Varying a nanobody against a DUF2794 protein

The starting design was a 122-residue nanobody modelled against a DUF2794 domain-containing protein from Alphaproteobacteria. Its second binding loop, CDR2, rested on a target helix, while CDR3 ran alongside a target strand. All structures and effects on binding described here were computed, not measured.

Target sequence: MSDTDPIYAAARGAELVRFPVAAKERISFDRQELREIFNLYGRKVVSGEWRDYALDFLKDRAVFSVFRRASEMPLYRIVKDPALARRQGTYAVITATGLVVKRGHELRNVLRVLDKPRLLVN

Starting nanobody: QVQLVESGGGLVQAGGSLRLSCAASGFTFSDYNMAWFRRAPGKEREFVAAIFSIVDFTFYTDSVKGRFTISRDHAKNTVSLQMNSLRPEDTAVYYCAALSVRRQRFSEPDYWGQGTRVTVSA

Computed backbone of the complex, before any changes:
Amino acid sequence: MSDTDPIYAAARGAELVRFPVAAKERISFDRQELREIFNLYGRKVVSGEWRDYALDFLKDRAVFSVFRRASEMPLYRIVKDPALARRQGTYAVITATGLVVKRGHELRNVLRVLDKPRLLVN
Amino acid sequence: QVQLVESGGGLVQAGGSLRLSCAASGFTFSDYNMAWFRRAPGKEREFVAAIFSIVDFTFYTDSVKGRFTISRDHAKNTVSLQMNSLRPEDTAVYYCAALSVRRQRFSEPDYWGQGTRVTVSA
């Protein structure tokens, strides 16, 4: 049970009339998505390619930004945008300049763009 | 007042084991990823191992994989580093560090412990 779920606390065992409340909904990465992202991040930190990160959960998307240093521009952003699920796909990798390197429906496949070229070169 | 207090260092022969512990207080333990760093004589401080708060994800620098295990105890607010098959090159002062889950800066962890010395003799 999460302390951050007031609807869970209010809804048990009875039908209740909800007061209209302007709920702030945010898009986040789920546990499996975070595991995939952090697995990649861990390899890149150990290799020295990446150092710092930031997580942002916004109303319309979730963003994982990765940096060489947090005071600089991000090297890449990994974006989850559910509004695109029925188009080119929910997930994208985006460069510092805004170029979409890969978009797709499955996070694992989209993340491979950051990992596979390094493995092939080595 | 934030405190990270390391313990468990000492002198050990090559091939031996030590278990380091870090007691954390003064902050919400789940808001931080925890890590171990080390500084060998004459060298810069280097990353050793990390354990993330949101997911039970761990990662290690290559030189310690398979020999060191990081773990955390949420009930006791401690993080531990089990060090097996120790080598003379593992000789260093080992530091516990706390890094914000939302904005992780490996180059500038938010909090450091004072360090515990590990010496591995041939």
């Amino acid at each position: 049970m999460s302390d951050t779920d007031p609807i869970y606390a209010a809804a048990r065992g009875a039908e209740l009339v909800r007061f209209p409340v302007a709920a702030k909904e945010r898009i986040s990465f789920d546990r499996q998505e975070l595991r995939e992202i952090f697995n990649l991040y861990g390899r890149k930190v150990v290799s020295g390619e990446w150092r710092d990160y930031a997580l942002d959960f916004l109303k319309d998307r979730a963003v994982f930004s990765v940096f060489r240093r947090a005071s600089e521009m991000p090297l890449y952003r990994i974006v989850k945008d559910p509004a695109l699920a029925r188009r080119q796909g929910t997930y994208a990798v985006i460069t510092a300049t805004g170029l979409v390197v890969k978009r797709g429906h499955e996070l694992r496949n989209v993340l491979r763009v950051l990992d596979k070229p390094r493995l092939l070169v080595n | 007042q934030v405190q990270l207090v390391e313990s468990g260092g000492g002198l050990v022969q090559a091939g031996g084991s030590l278990r380091l512990s870090c007691a954390a207080s003064g902050f919400t333990f789940s808001d931080y990823n925890m890590a171990w760093f080390r500084r060998a004589p004459g060298k810069e401080r280097e990353f050793v191992a990390a354990i993330f708060s949101i997911v039970d994800f761990t990662f290690y620098t290559d030189s310690v994989k398979g020999r060191f295990t990081i773990s955390r105890d949420h009930a006791k607010n401690t993080v531990s580093l089990q060090m097996n098959s120790l080598r003379p090159e593992d000789t260093a002062v080992y530091y516990c560090a706390a890094l914000s889950v939302r904005r992780q800066r490996f180059s500038e962890p938010d909090y450091w412990g004072q360090g515990t010395r590990v010496t591995v003799s041939a």

Residues are numbered sequentially along each chain, not by an antibody scheme. The binder's F52, F57 and F59 covered the helix from F38 to V45. Its R102 and Q104 paired backbone to backbone with target L55 and Y53, and its N33, in CDR1, also hydrogen-bonded to Y53. Each trial altered the best design so far, called the template.

Trial 1 combined F52→T and R105→G. Binder F52 had nestled against target F38, Y41 and Y53, and R105 against target D52 and A70. The sequence containing both was predicted to bind far more loosely, and was set aside. It gave no reliable pose. Lost packing and a floppier CDR3 are possible causes, but the two substitutions cannot be separated.

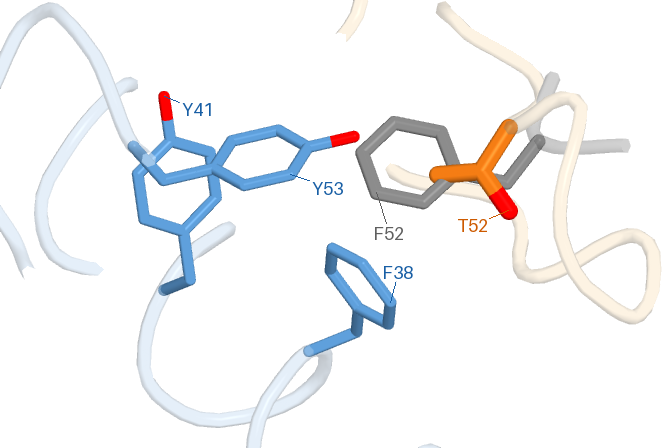
F52→T beside target F38, Y41 and Y53, with the old side chain gray, the new one orange and target residues blue. In every panel, a dashed line is a polar contact in that particular model; some don't hold up in repeat predictions, and the text doesn't count them.

Trial 2 made F106→R in CDR3, where the phenylalanine had touched target V45 and R51 and formed a backbone hydrogen bond to D52. Carrying arginine, the binder formed a modelled interaction about as strong as that of the template, which stayed in place. R106 kept the bond and the R51 contact but left V45. Its long carbon stem may have supplied enough packing to make the nearby positive charge of R51 tolerable.

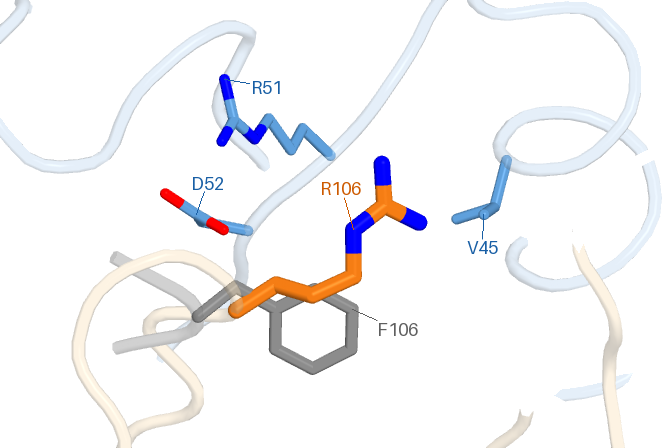
F106→R near target V45, R51 and D52, with the old binder laid onto the new pose.

Trial 3 introduced N33→Y, F52→I and R103→A. On the target, N33 had bonded to Y53, F52 had met the three aromatic rings, and R103 had lain against A54 and formed a salt bridge with D56. Following these substitutions, predicted binding was sharply reduced, so none was kept. The model could not place this variant with confidence. Removing a charge pair while reshaping two neighbours of Y53 was probably too disruptive.

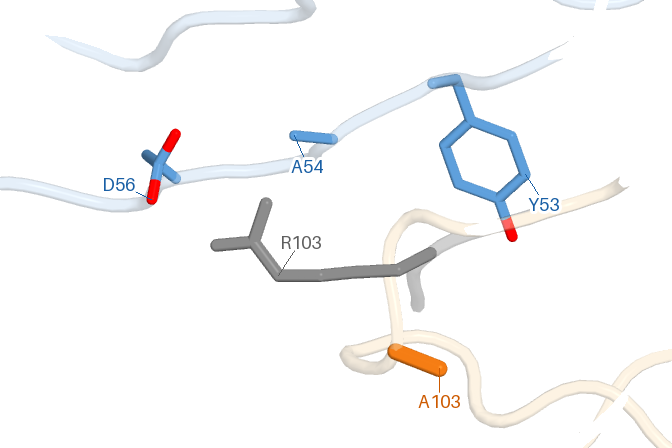
R103→A with target Y53, A54 and D56.

Trial 4 paired F52→T with Q104→N. F52 had occupied the target's aromatic patch, and Q104 had both leaned on target Y53 and bonded to its backbone. The binder with this pair was predicted to outbind the template by a wide margin, and replaced it. N104, one carbon shorter, kept both interactions, whereas T52 reached only F38. Binder V55 gained contact with target R31, and binder R102 lost target F57. These contacts do not readily explain the gain. The shorter amide may have fitted the strand better, but neither substitution was tried alone.

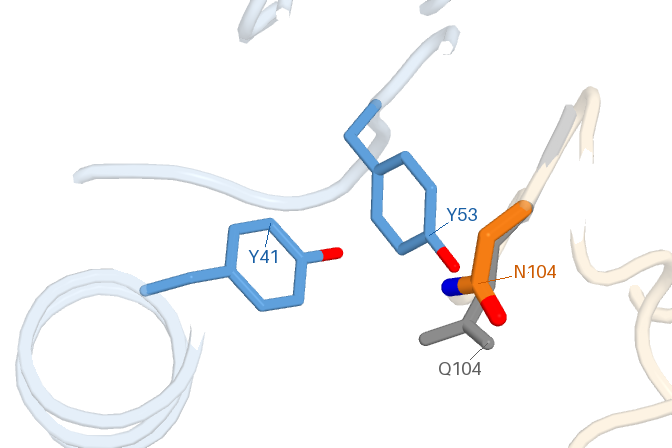
Q104→N with target Y41 and Y53.

Trial 5 tested F59→P and F106→E. In the template, both rings lay against target Y41 and V45, and F59 also covered G42. The sequence containing these substitutions bound much more loosely in the prediction and was dropped. No dependable pose emerged. Plausibly the helix lost too much nonpolar cover, though proline could also have distorted the binder's backbone, and glutamate could have been repelled by target D52.

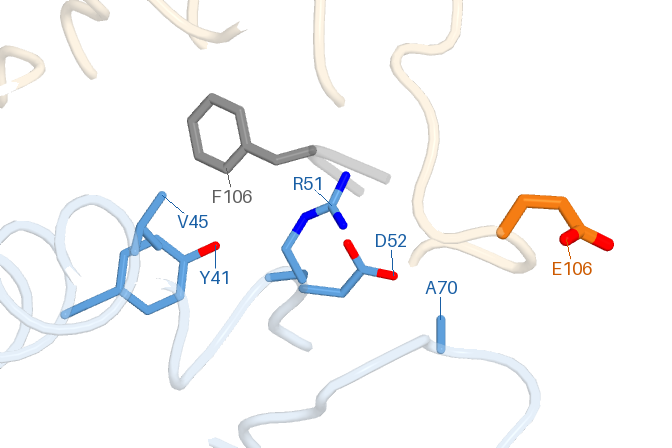
F106→E laid onto the earlier design's pose, with target Y41, V45, R51 and D52.

Trial 6 brought together F57→L, S100→R and R102→G. Binder F57 had rested on target F38 and N39, S100 had only grazed target Y53, and R102 had paired with the backbone of target L55. Carrying all three, the binder formed a far weaker computed interaction, and the template stood. Its placement was uncertain, so crowding from the arginine, slack from the glycine and the missing ring all remain guesses.

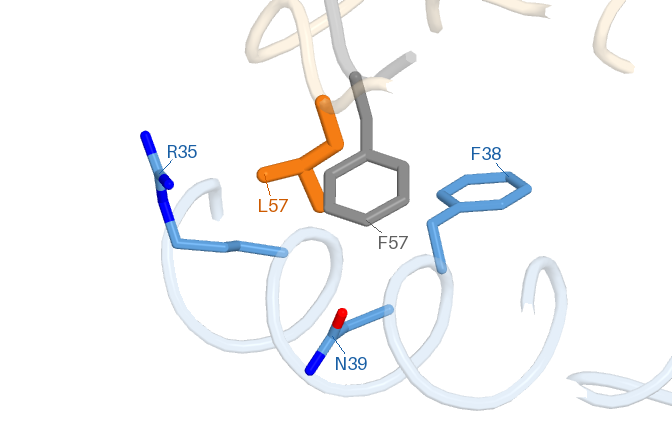
Binder F57→L with target R35, F38 and N39.

Trial 7 made R102→L and R105→K in CDR3. R102 had held target L55 through its backbone alone, and R105 had leaned on target D52. Following the two substitutions, predicted binding was enhanced, and this variant became the template. L102 kept the backbone bond and added packing against L55, while K105 touched both D52 and A70. Leucine seems a natural partner for a nonpolar strand residue, although the lysine may share the credit.

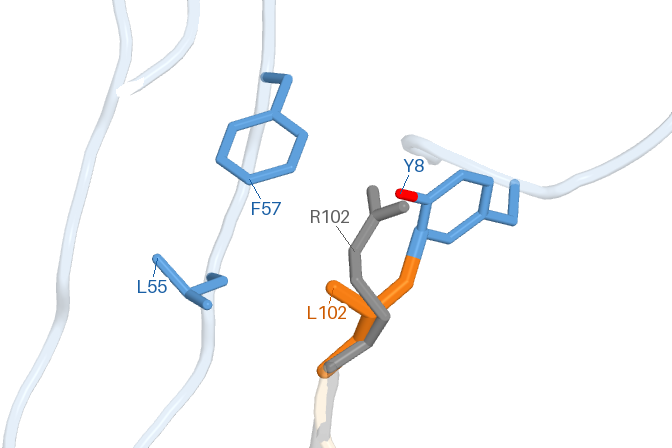
R102→L with target Y8, L55 and F57.

Trial 8 changed all three loops with N33→S, V55→T and S107→D. N33 had bonded to target Y53, V55 had touched target R31 and R35, and S107 had made two hydrogen bonds to target D52. The binder with these substitutions fell far short of the template in predicted binding and was discarded. There was no trustworthy pose to inspect. Aspartate may have repelled D52, and serine may have been too short to reach Y53.

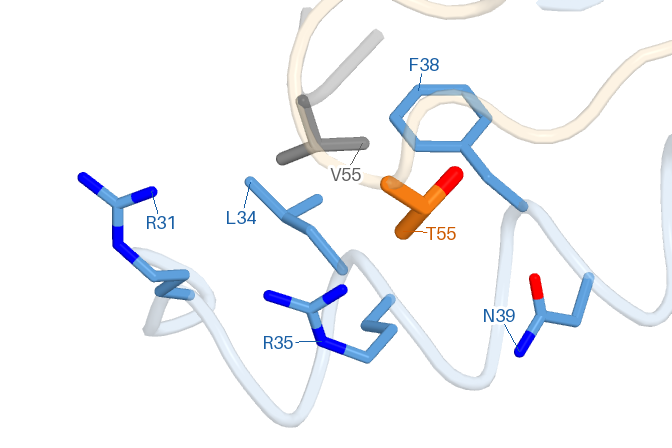
V55→T with target R31, L34, R35 and F38.

Trial 9 made V55→E alone, replacing the valine that sat against R31 and R35 on the target helix. The sequence containing glutamate was predicted to bind more loosely, so valine stayed. E55 did form a salt bridge with R31, but the pose moved. Binder F57 traded target N39 for L34 and R35, and binder F59 traded V45 for F38. The new charge pair apparently did not repay the disturbance along the helix.

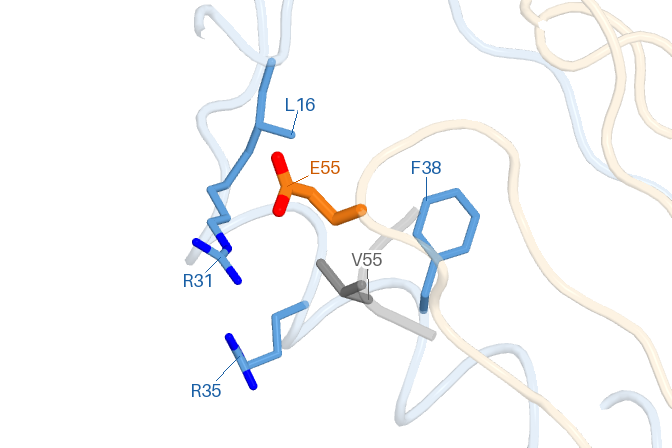
V55→E with target R31, R35 and F38.

Trial 10 enlarged two side chains through F59→W and L102→F. F59 had covered target Y41, G42 and V45, and L102 had held target L55. Carrying the larger rings, the binder formed a weaker modelled interaction than the template, which was retained. Both positions kept their partners, and F102 also reached target F57. Elsewhere, binder F106 gained target R51, but V55 lost target R31 and S107 lost its backbone bond to D52. The extra bulk may have unsettled other parts of the interface.

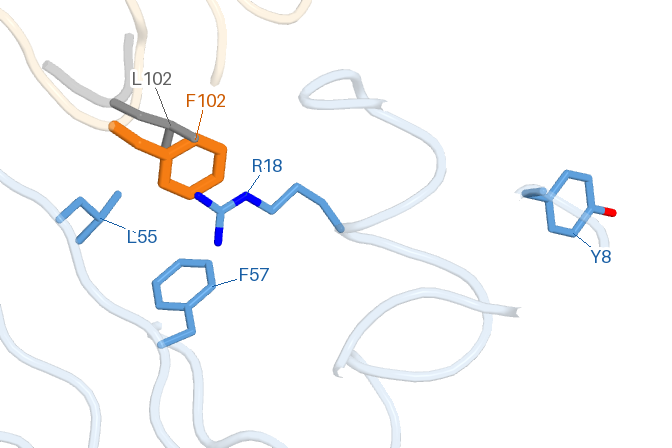
L102→F with target Y8, R18, L55 and F57.

Trial 11 tried V101→I and L102→I. V101 had made a backbone hydrogen bond to target Y53, and L102 had bonded to and pressed against target L55. Following these substitutions, computed binding was essentially unaltered, and the template remained. The isoleucines preserved those contacts, and binder I54 picked up a backbone bond to target R31. Similar aliphatic side chains were probably interchangeable because the backbone did much of the work here.

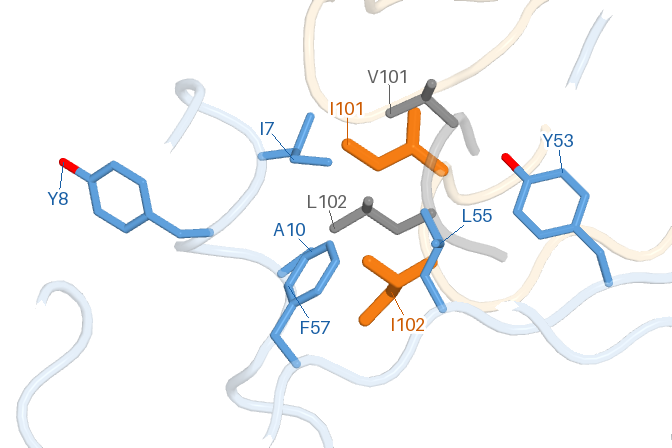
L102→I and V101→I with target residues including Y53, L55 and F57.

Trial 12 made I54→L in CDR2, where isoleucine had touched L34 of the target helix. The binder with leucine was predicted to outbind the template and took its place. L54 still met L34, while its neighbour V55 gained contacts with target L34 and F38. The two isomers differ in where they branch, and moving that branch away from the backbone may have let the loop settle more snugly.

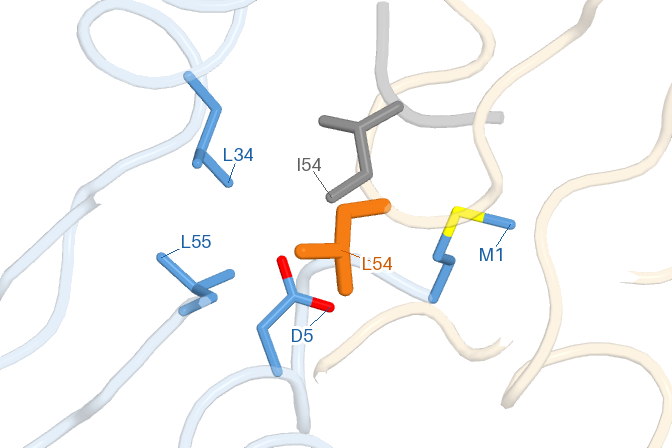
I54→L with target M1, D5, L34 and L55.

Trial 13 added a hydroxyl through F106→Y. The phenylalanine had lain against target Y41 and V45, with a backbone bond to D52. The sequence containing tyrosine bound more loosely in the model and was not kept. Y106 retained Y41 and D52 but lost V45. Arginine had given up V45 without a clear penalty in an earlier template, so the cost may instead have come from fitting a polar tip on a rigid ring into this site.

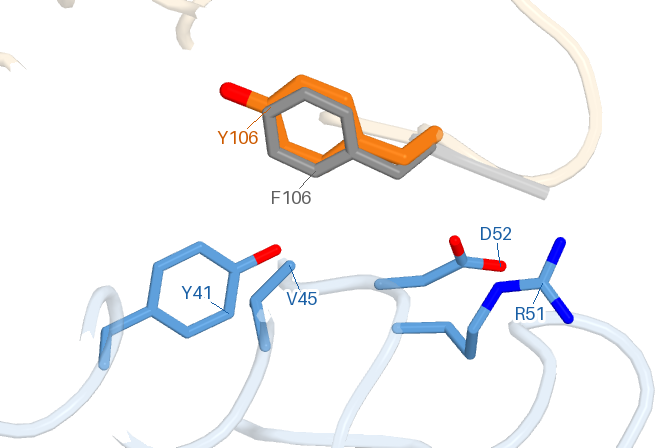
F106→Y with target Y41, V45, R51 and D52.

Trial 14 combined N33→W and R103→W. N33 had bonded to target Y53, while R103 had touched target A54, bonded to the backbone of L55 and paired with D56. Carrying two tryptophans, the binder formed a much weaker predicted interaction, leaving the template unchanged. Neither ring found a lasting contact, and the pose shifted, costing binder V55, F59 and F106 some of their helix packing. Bulk seemingly could not stand in for these specific polar interactions.

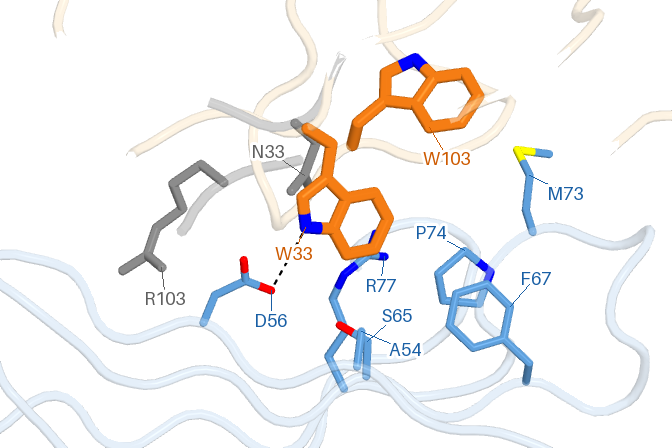
R103→W and N33→W with target residues including A54 and D56, the old binder laid onto the new pose.

Trial 15 made T52→F, D56→V and F106→L. Binder T52 had touched only target F38, binder D56 had no persistent partner, and F106 had met target Y41, V45 and D52. Following these substitutions, predicted binding was enhanced, and all three were carried forward. F52 again spanned F38, Y41 and Y53, L106 added R51 to its predecessor's contacts, and binder L102 reached target F57. V56 still made no steady contact. Fuller packing is a likely reason, though no single substitution can claim it.

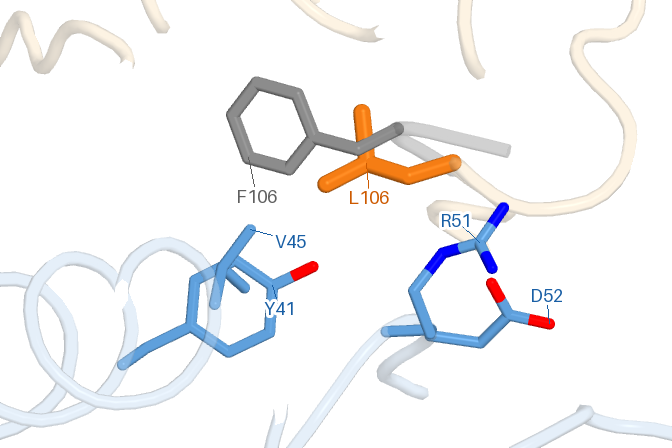
F106→L with target Y41, V45, R51 and D52.

Trial 16 paired V101→I with L106→I. V101 had bonded to target Y53, and L106 had touched target Y41, V45 and R51 while bonding to D52. The binder with both isoleucines roughly matched the template in computed binding and did not replace it. Both backbone bonds survived. I106 lost R51 and binder L102 lost target F57, while binder L54 gained target F38, small changes that may have cancelled out.

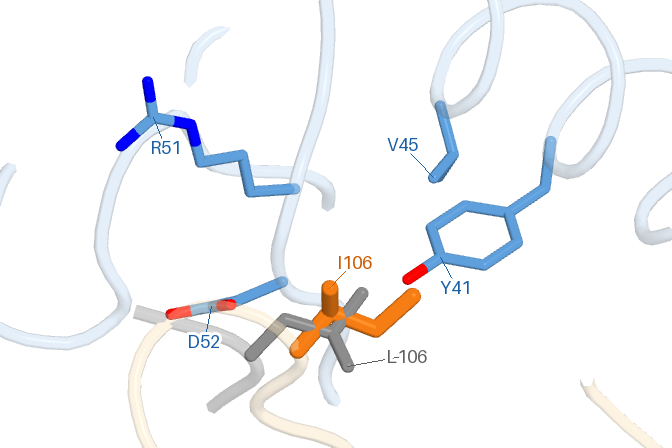
L106→I with target Y41, V45, R51 and D52.

The best design overall came from trial 15. It differed from the start by I54→L, D56→V, R102→L, Q104→N, R105→K and F106→L, and was predicted to bind far better, with a confidently modelled interface.

Final nanobody: QVQLVESGGGLVQAGGSLRLSCAASGFTFSDYNMAWFRRAPGKEREFVAAIFSLVVFTFYTDSVKGRFTISRDHAKNTVSLQMNSLRPEDTAVYYCAALSVLRNKLSEPDYWGQGTRVTVSA

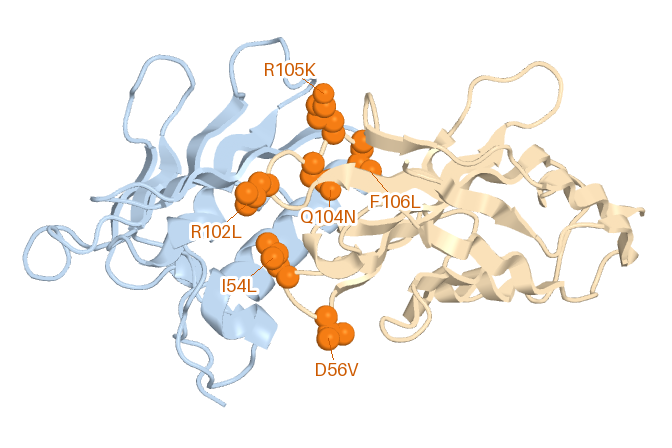
The final complex, with the target pale blue, the binder pale orange and side chains that differ from the start as orange spheres.

Against the target helix, the predictions favor nonpolar cover: phenylalanines at binder positions 52, 57 and 59, leucine at 54, valine at 55, and leucine or isoleucine at 106. Position 52 also accommodated threonine. Along the strand, they favor backbone hydrogen bonds from binder positions 101, 102, 104, 106 and 107, with medium aliphatic side chains at 101 and 102. The best design also set N33 and N104 against target Y53, R103 against target D56, and K105 and S107 against target D52.

The predictions argue directly against glutamate at binder position 55 and tyrosine at 106. More tentatively, since those substitutions came in groups, they discourage glycine in CDR3, proline at 59, larger rings at 59 and 102, acidic residues at 106 and 107, and replacing N33 or R103.